Client: The target is the bacterial small ribosomal subunit protein bS20: MAHSRSAKKRIETIRKRTERNKSAKSALKTAIRRFEEAVQGDDKEQAREKLQKALVSIDKGVSKGILHKNTAARRKSRLTKKFNIITG

The starting antibody Fv, numbered sequentially along each chain, is: VH: EVQLVQSGAEVKKPGESLKISCKGSGYSFAKYPTGWVRQMPGKGLEWMGIINLTFRFIRYSPSFQGQVTISADKSITTAYLQWSSLKASDTAMYYCARYNVRPKLPDFDLWGQGTLVTVSS VL: DIVMTQTPLSSPVTLGQPASISCRSSQSDPGGDGDSDVSWLQQRPGQPPRLLIYEASNRLSGVPDRFSGSGAGTDFTLKISRVEAEDVGVYYCMQTYSRNPTFGGGTKVEIK

This is the structural model for those sequences.
Amino acid sequence: MAHSRSAKKRIETIRKRTERNKSAKSALKTAIRRFEEAVQGDDKEQAREKLQKALVSIDKGVSKGILHKNTAARRKSRLTKKFNIITG
Amino acid sequence: EVQLVQSGAEVKKPGESLKISCKGSGYSFAKYPTGWVRQMPGKGLEWMGIINLTFRFIRYSPSFQGQVTISADKSITTAYLQWSSLKASDTAMYYCARYNVRPKLPDFDLWGQGTLVTVSS
Amino acid sequence: DIVMTQTPLSSPVTLGQPASISCRSSQSDPGGDGDSDVSWLQQRPGQPPRLLIYEASNRLSGVPDRFSGSGAGTDFTLKISRVEAEDVGVYYCMQTYSRNPTFGGGTKVEIK
Repeated sequence: MAHSRSAKKRIETIRKRTERNKSAKSALKTAIRRFEEAVQGDDKEQAREKLQKALVSIDKGVSKGILHKNTAARRKSRLTKKFNIITG
Repeated sequence: EVQLVQSGAEVKKPGESLKISCKGSGYSFAKYPTGWVRQMPGKGLEWMGIINLTFRFIRYSPSFQGQVTISADKSITTAYLQWSSLKASDTAMYYCARYNVRPKLPDFDLWGQGTLVTVSS
Repeated sequence: DIVMTQTPLSSPVTLGQPASISCRSSQSDPGGDGDSDVSWLQQRPGQPPRLLIYEASNRLSGVPDRFSGSGAGTDFTLKISRVEAEDVGVYYCMQTYSRNPTFGGGTKVEIK
């Protein structure tokens, strides 16, 4: 009885965590994609805005446990450097 | 299919003007910056500058500022490198390269075949 | 400008033996935690440059696995585990983490 209820609770906890992680990864991918689209648009200020939102989303990815902090630092640096090369 | 095709070799005299071209095909040309690289005979690669049509921006390497003009015509998907008055020291191979703006992709992933410019002294 | 210093200038290698090319930058990539925006280019005789390695160690699709890149900070290395005849050419490191990309001076790999 106690083992069965404990096992069911564990399964539900894993399911909820999996759904949250998929949502967070999707939000991060969307933020990066929007930046990539903006650097190919004609509005530099929109691209800067999308850069900032992507940087925030990467930091949130670390907080949510879907990115290691070293990976996040590398991605943020690469986005910023590409933006700097293309905007002057 | 995806390529950069440069104009043919040039033989010029000092003081003449020249405009060489780099045509991009198979991709959305206006969405990717195009860079220029010089290679003097027997020497290494030198960065000259980059043009970004999306943000209407040109950046020159300090060594080339005021020495050349970089331009482009998006309607015919072509970038240009231009001299108003050639010098013998401009004798070199010139390459164009596409800059990939997407963060997850390599930077300069596509190169033209080169244009040999010979300026007789 | 960031100076990229390559050694050796020339690397004569017996066919099937390894080659190792070093590149040292005057200033590290400030945003990297170990990887850097340093690329390796191959230029075969009479041909344009070709990208082999990006982000210090990532091999471009279609590049043979005998090519490997490594390095962090200011020191980077390109290794060819077993040199083949088609590997003859000049190899350049390139940094793209500053506003003005710069190249190393090149290393000529040739069969002795």

Consultant: All structures and binding effects here are predictions from modelled interfaces, not measurements.

Client: The first variant has two light-chain swaps, L:E55D and L:S98L. L:Glu55 in CDR-L2 forms a salt bridge with the target's Arg78, and L:Ser98 in CDR-L3 grazes Ile85. Does the pair make this binder stickier?

Consultant: No, it is predicted to be about equally sticky, so the start remains the current lead. L:Asp55 pairs with both Arg74 and Arg78 (residues without H: or L: are the target's), while L:Leu98 still only grazes Ile85. Either acid seems to suit this basic patch.

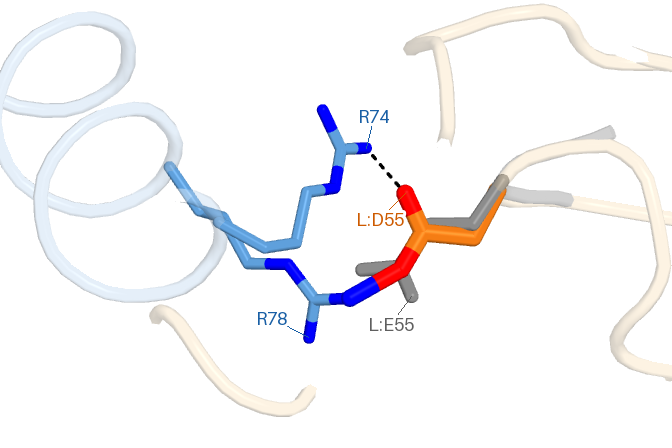
L:E55D beside Arg74 and Arg78, with the old side chain gray, the new one orange and target residues blue. Dashes in these pictures mark polar contacts in a single prediction; the discussion ignores those that don't recur across predictions.

Client: In the heavy chain's CDR-H3, H:Lys104 just brushes Glu36. Assume H:K104N is introduced. Is binding predicted to drop?

Consultant: No, it's predicted to stay level. The asparagine makes no lasting contact, and the lysine probably contributes little.

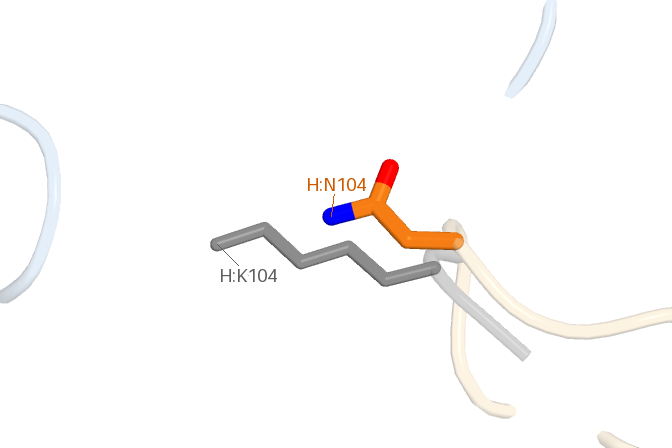
H:K104N, with no target residue near enough to draw.

Client: H:Pro33 in CDR-H1 lightly touches Ile86, and H:Tyr99 in CDR-H3 rests on Ile85 and Ile86. Is the binder improved by H:P33N with H:Y99W?

Consultant: It appears not; predicted binding worsens sharply. No reliable pose emerges. Tryptophan may crowd the isoleucines, or losing proline may reshape CDR-H1.

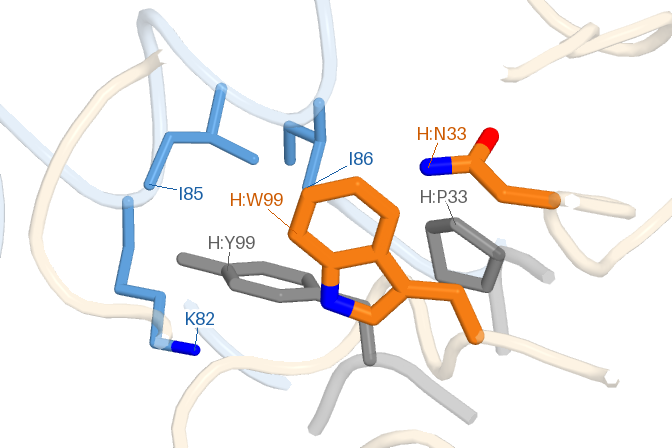
H:Y99W and H:P33N near Lys82, Ile85 and Ile86.

Client: H:Phe55 in CDR-H2 lies against Val39, Asp42, Lys44, Ile86 and Thr87, while L:Thr96 in CDR-L3 skims Ile85. Verdict on H:F55I with L:T96I?

Consultant: Strongly detrimental, by prediction. The binder cannot be placed with confidence. Isoleucine branches close to the backbone and might fit poorly where the flat ring sits, but either swap could be responsible.

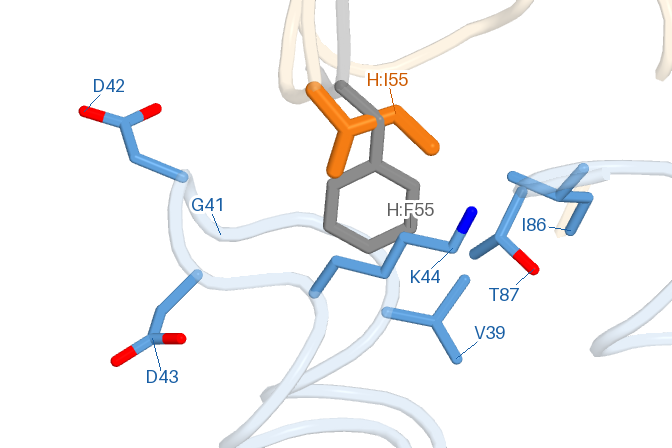
H:F55I among Val39, Asp42, Lys44, Ile86 and Thr87.

Client: In CDR-H2, H:Asn52 hydrogen-bonds to the backbone of Ile86, and H:Arg59 to that of Ile85 while touching Gly88. Do H:N52L and H:R59W make the binder stickier?

Consultant: No, it is predicted to be far less sticky. Its placement is uncertain. Exposed backbone needs polar partners, which these greasier side chains probably fail to supply.

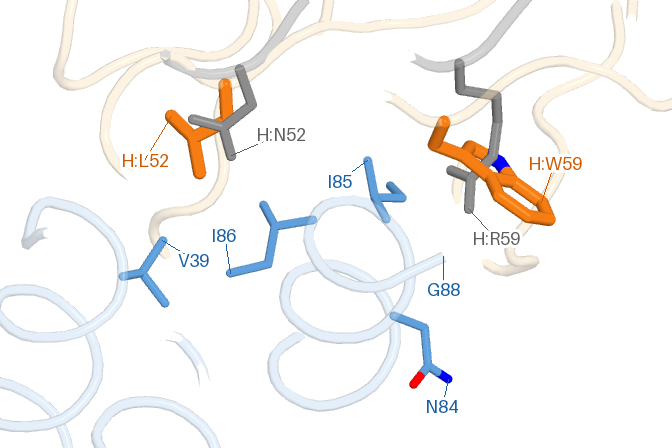
H:R59W and H:N52L near Asn84, Ile85, Ile86 and Gly88.

Client: L:Asp29 in CDR-L1 forms a salt bridge with Lys81, and L:Arg99 in CDR-L3 bonds to the Gly88 backbone. With L:D29Q and L:R99A, is binding predicted to drop?

Consultant: Yes, it's predicted to drop. There is no dependable pose to inspect, but glutamine lacks the charge and alanine the hydrogen-bonding side chain, and either loss could matter.

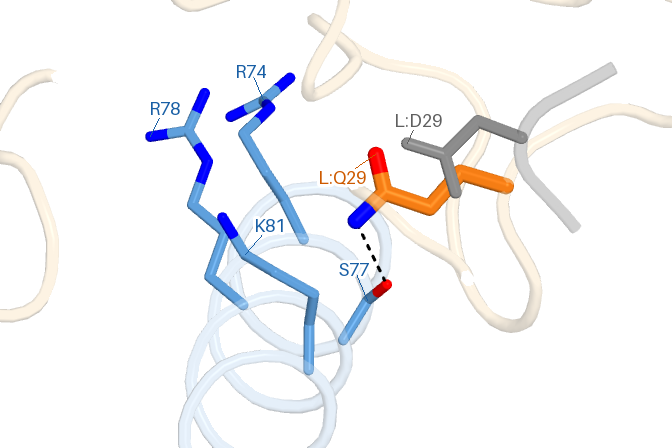
L:D29Q near Arg74, Ser77, Arg78 and Lys81.

Client: H:Phe55 sits between the Val39 region and the target's tail, and H:Leu105 in CDR-H3 bonds to Arg78 through its own backbone. Is the binder improved by H:F55M with H:L105D?

Consultant: It appears so; predicted binding rises, and this becomes the current lead. H:Met55 keeps most of the ring's neighbours, trading Ile86 for Asp43, while Asp42 gains contact with H:Thr54 and a salt bridge with H:Arg56. H:Asp105 retains the backbone bond. Flexible methionine may let its loop settle, and an acid may suit the basic surroundings of Arg78, but their effects can't be separated.

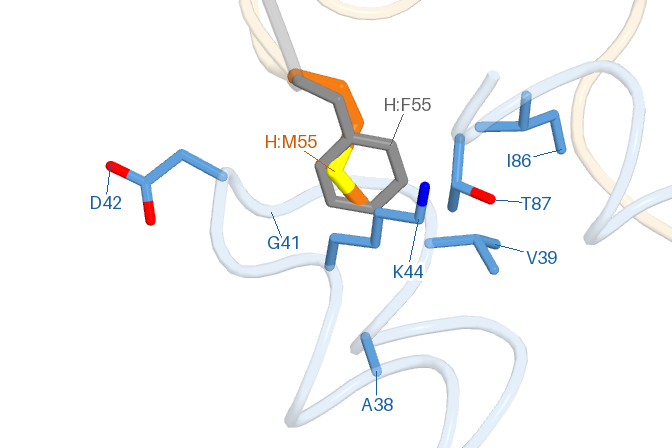
H:F55M among Val39, Asp42, Lys44, Ile86 and Thr87.

Client: H:Pro103 in CDR-H3 nestles against Phe35, Glu36 and Leu79, its backbone bonded to Arg78. L:Asp37 in CDR-L1 pairs with that same arginine. Verdict on H:P103I with L:D37K?

Consultant: Heavily detrimental in the prediction, with no trustworthy pose. Isoleucine may disturb the loop's fit between the helices, and lysine may be repelled by Arg78.

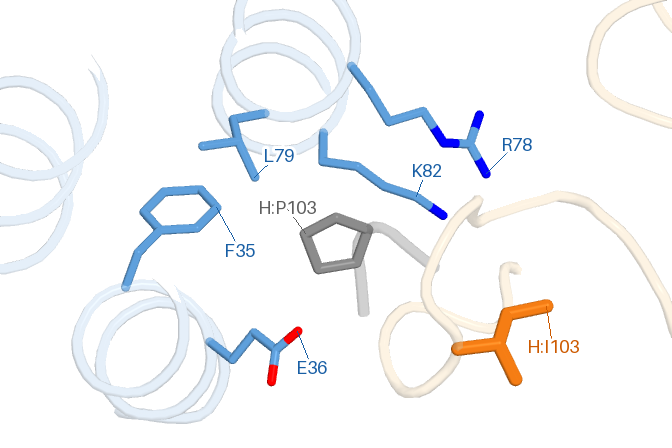
H:P103I laid onto the earlier design's pose, near Phe35, Glu36, Arg78 and Leu79.

Client: L:Asp33 in CDR-L1 only brushes Asn70 and Arg74, as L:Ser98 does Ile85. Do L:D33Y and L:S98G make the binder stickier?

Consultant: No, less sticky, as modelled. The tyrosine leans on Asn70, and the glycine has no stable partner. The L:Pro30 backbone gains a bond to Ser77, but H:Lys104 comes close to the similarly charged Arg75. That repulsion and the lost acid may outweigh the gains.

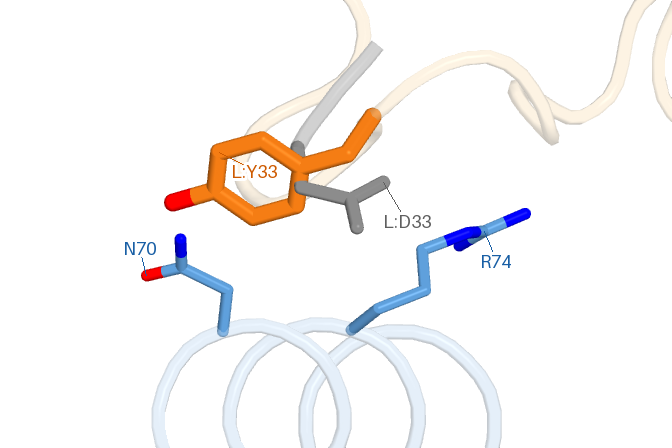
L:D33Y near Asn70 and Arg74, with the old binder laid onto the new pose.

Client: H:Thr54 in CDR-H2 contacts Gly41 and Asp42, and H:Val101 in CDR-H3 contacts Gln40 and Ile86. Assume H:T54G and H:V101P go in. Is binding predicted to drop?

Consultant: No, it's predicted to rise, and both join the current lead. H:Pro101 adds Val39 to its contacts, while H:Gly54 hardly reaches the target. H:Lys31 and H:Arg102 make new contacts with Gln40, and H:Arg59 bonds to the Thr87 backbone, though H:Met55 leaves Thr87 and the H:Arg56 salt bridge goes. Proline may hold CDR-H3 in a useful shape, or glycine may relax CDR-H2.

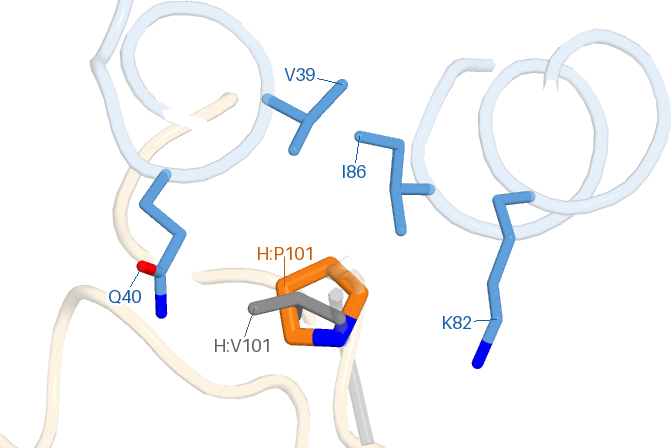
H:V101P beside Val39, Gln40, Lys82 and Ile86.

Client: L:Asp35 in CDR-L1 lies against Arg74. Is the binder improved by L:D35E?

Consultant: It appears not; predicted binding hardly changes. The longer acid reaches Arg74 for a salt bridge, while L:Asp29 loses its packing against Lys81. An exposed ion pair competes with water, so it may add little.

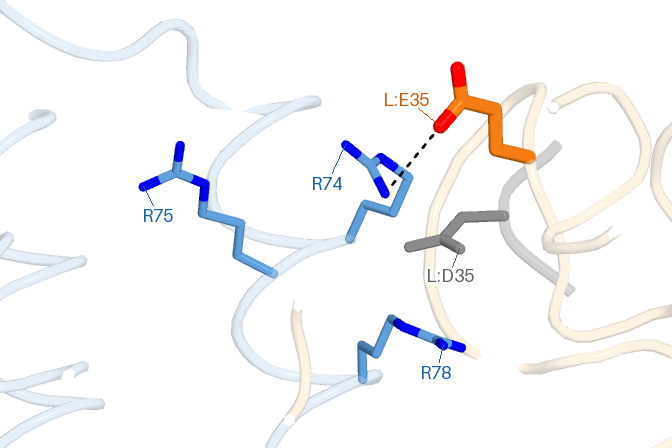
L:D35E beside Arg74, Arg75 and Arg78.

Client: H:Lys104 skims Glu36, and L:Asp37 now only grazes Lys81. Verdict on H:K104H with L:D37Y?

Consultant: Detrimental, as computed. The histidine bonds to Arg78, and the tyrosine bonds to that residue's backbone while lying across Arg78, Lys81 and Lys82. However, Lys82 loses its bonds to the backbone of H:Asp105 and H:Pro106. The ring may disrupt how CDR-H3 holds this lysine, at a cost the new contacts don't repay.

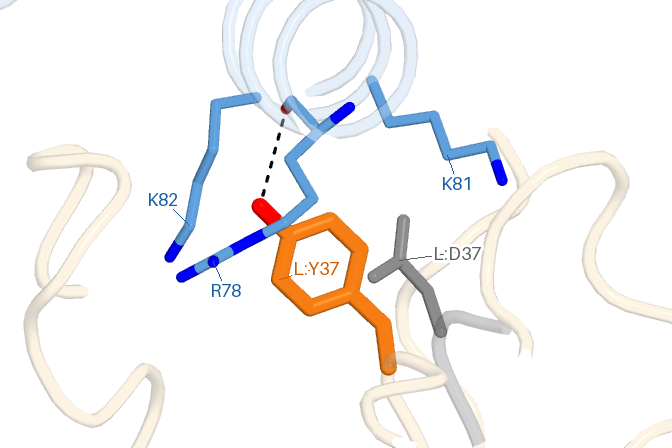
L:D37Y beside Arg78, Lys81 and Lys82.

Client: H:Gly54 sits at the fringe of Gly41 and Asp42, and H:Pro103 against Phe35, Glu36 and Leu79. Do H:G54H and H:P103I make the binder stickier?

Consultant: No, it is expected to be much less sticky, and no clear pose forms. Both variants containing H:P103I fare very badly, which suggests the proline matters, although it is never changed alone.

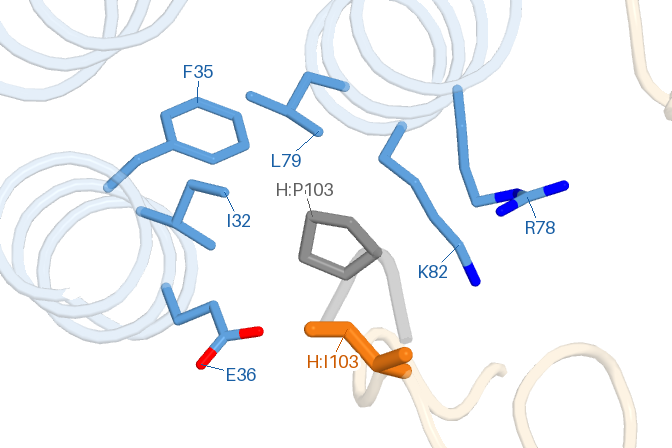
H:P103I laid onto the earlier design's pose, near Ile32, Phe35, Glu36 and Leu79.

Client: H:Tyr99 covers Lys82, Ile85 and Ile86, and L:Asp35 touches Arg74. Suppose H:Y99N and L:D35E are introduced. Is binding predicted to drop?

Consultant: No, it's predicted to hold level, and neither is kept. The asparagine has no persistent contact, and some hydrogen bonds from H:Lys31 and H:Arg59 disappear. L:Glu35 again bridges to Arg74, H:Met55 regains Thr87, and L:Pro30 bonds to Ser77. These may compensate, but the contacts don't clearly explain why losing the ring costs so little.

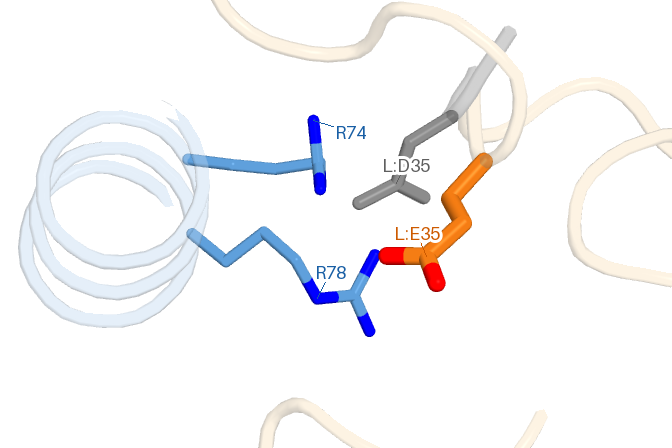
L:D35E near Arg74 and Arg78, with the old binder laid onto the new pose.

Client: H:Arg59 bonds to the backbone of Asn84, Ile85 and Thr87, and L:Asp29 pairs with Lys81. Is the binder improved by H:R59H with L:D29Q?

Consultant: It appears not; predicted binding worsens. Neither new residue keeps hold of the target. Histidine probably lacks arginine's reach, and glutamine cannot form the salt bridge, so both may contribute.

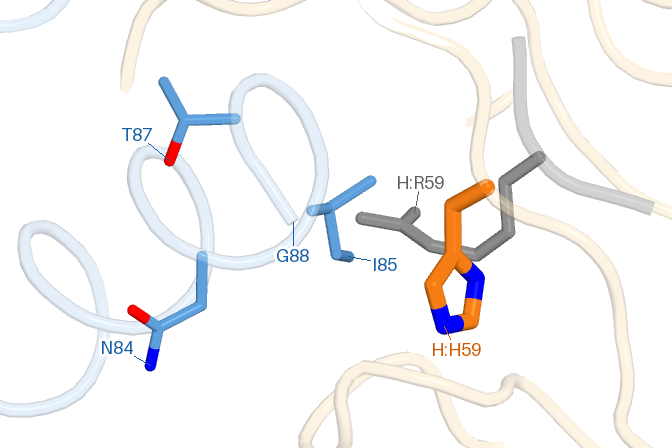
H:R59H near Asn84, Ile85, Thr87 and Gly88.

Client: L:Tyr97 in CDR-L3 rests on Lys81. Verdict on L:Y97Q?

Consultant: Beneficial, by prediction, so it enters the current lead. Glutamine scarcely meets Lys81, which now lies against L:Asp37 instead of L:Asp29. Removing the ring may let the lysine settle more comfortably, though the contacts offer no firm explanation.

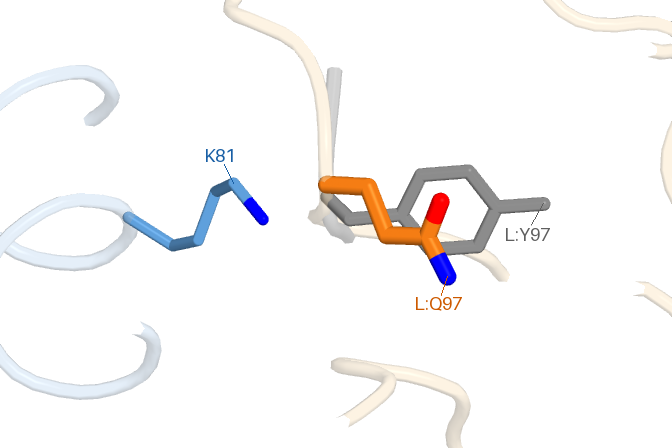
L:Y97Q beside Lys81.

Client: H:Phe57 in CDR-H2 lies along Ile86, Thr87 and Gly88. Does H:F57H make the binder stickier?

Consultant: No, about equally sticky in the prediction, so phenylalanine stays. Histidine bonds to the backbone of Thr87 and Gly88 but gives up Ile86, plausibly an even trade of nonpolar contact for polar.

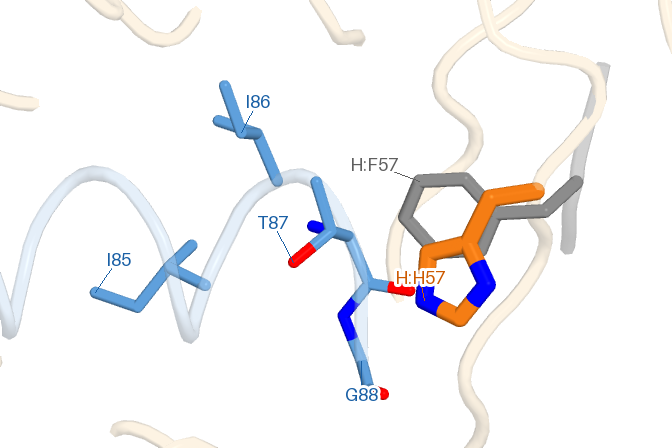
H:F57H near Ile85, Ile86, Thr87 and Gly88.

Client: H:Tyr99 still covers Lys82, Ile85 and Ile86. Assume H:Y99L is introduced alone. Is binding predicted to drop?

Consultant: Yes, it's predicted to drop steeply. Leucine only grazes Ile85, H:Pro101 loses Ile86, and the backbone bonds from H:Lys31 to Gln40 and H:Arg102 to Lys82 vanish. Since asparagine is tolerated alongside L:D35E, lost ring contact is unlikely to be the whole story; leucine may also distort the loop.

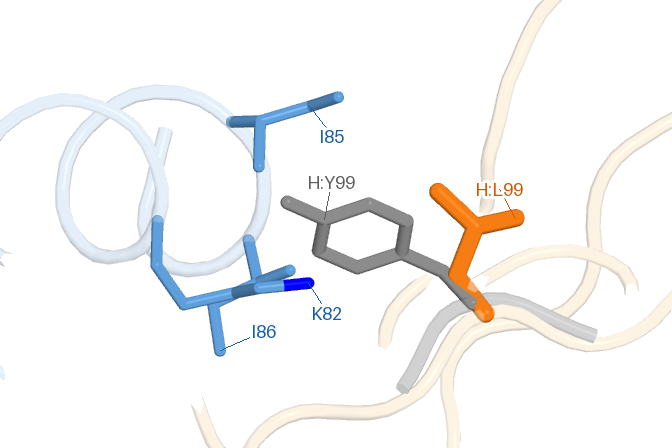
H:Y99L near Lys82, Ile85 and Ile86.

Client: Which design comes out best overall?

Consultant: The one carrying H:T54G, H:F55M, H:V101P, H:L105D and L:Y97Q. It is predicted to bind far better than the start, with a confidently modelled interface: VH: EVQLVQSGAEVKKPGESLKISCKGSGYSFAKYPTGWVRQMPGKGLEWMGIINLGMRFIRYSPSFQGQVTISADKSITTAYLQWSSLKASDTAMYYCARYNPRPKDPDFDLWGQGTLVTVSS VL: DIVMTQTPLSSPVTLGQPASISCRSSQSDPGGDGDSDVSWLQQRPGQPPRLLIYEASNRLSGVPDRFSGSGAGTDFTLKISRVEAEDVGVYYCMQTQSRNPTFGGGTKVEIK

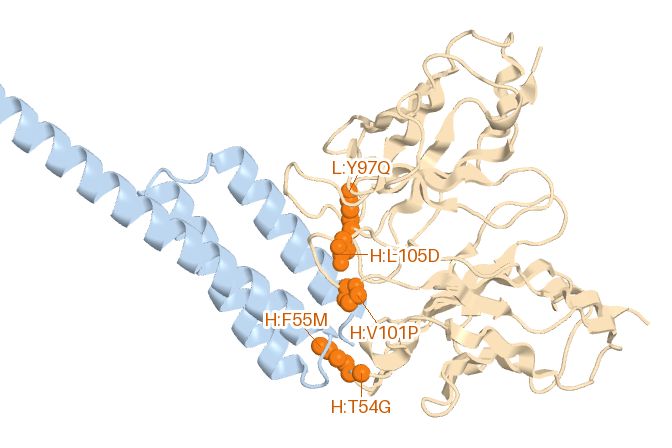
The whole final complex, with the target pale blue, the binder pale orange and side chains that differ from the start as orange spheres.

Client: What does this target want from a binder?

Consultant: The predictions favor a CDR-H3 fitted to the target's nonpolar patches, with H:Pro101 at Val39 and Ile86, H:Pro103 at Phe35 and Leu79, and H:Tyr99 over Ile85 and Ile86. That loop's backbone holds Arg78 and Lys82, and acids such as H:Asp107, L:Asp37 and L:Glu55 complement the basic helix. In CDR-H2, they favor flexible H:Met55 near Val39, a ring at H:57, and polar H:Asn52 and H:Arg59 for the backbone of the target's tail. Beside Lys81, glutamine is preferred to tyrosine at L:97.

They argue against leucine at H:99. Less certainly, because the swaps come in pairs, they also disfavor isoleucine at H:55 or H:103, replacing the residues that grip the tail's backbone, and removing CDR-L1 acids. An added salt bridge or hydrogen bond need not improve predicted binding, so weigh each against what it displaces.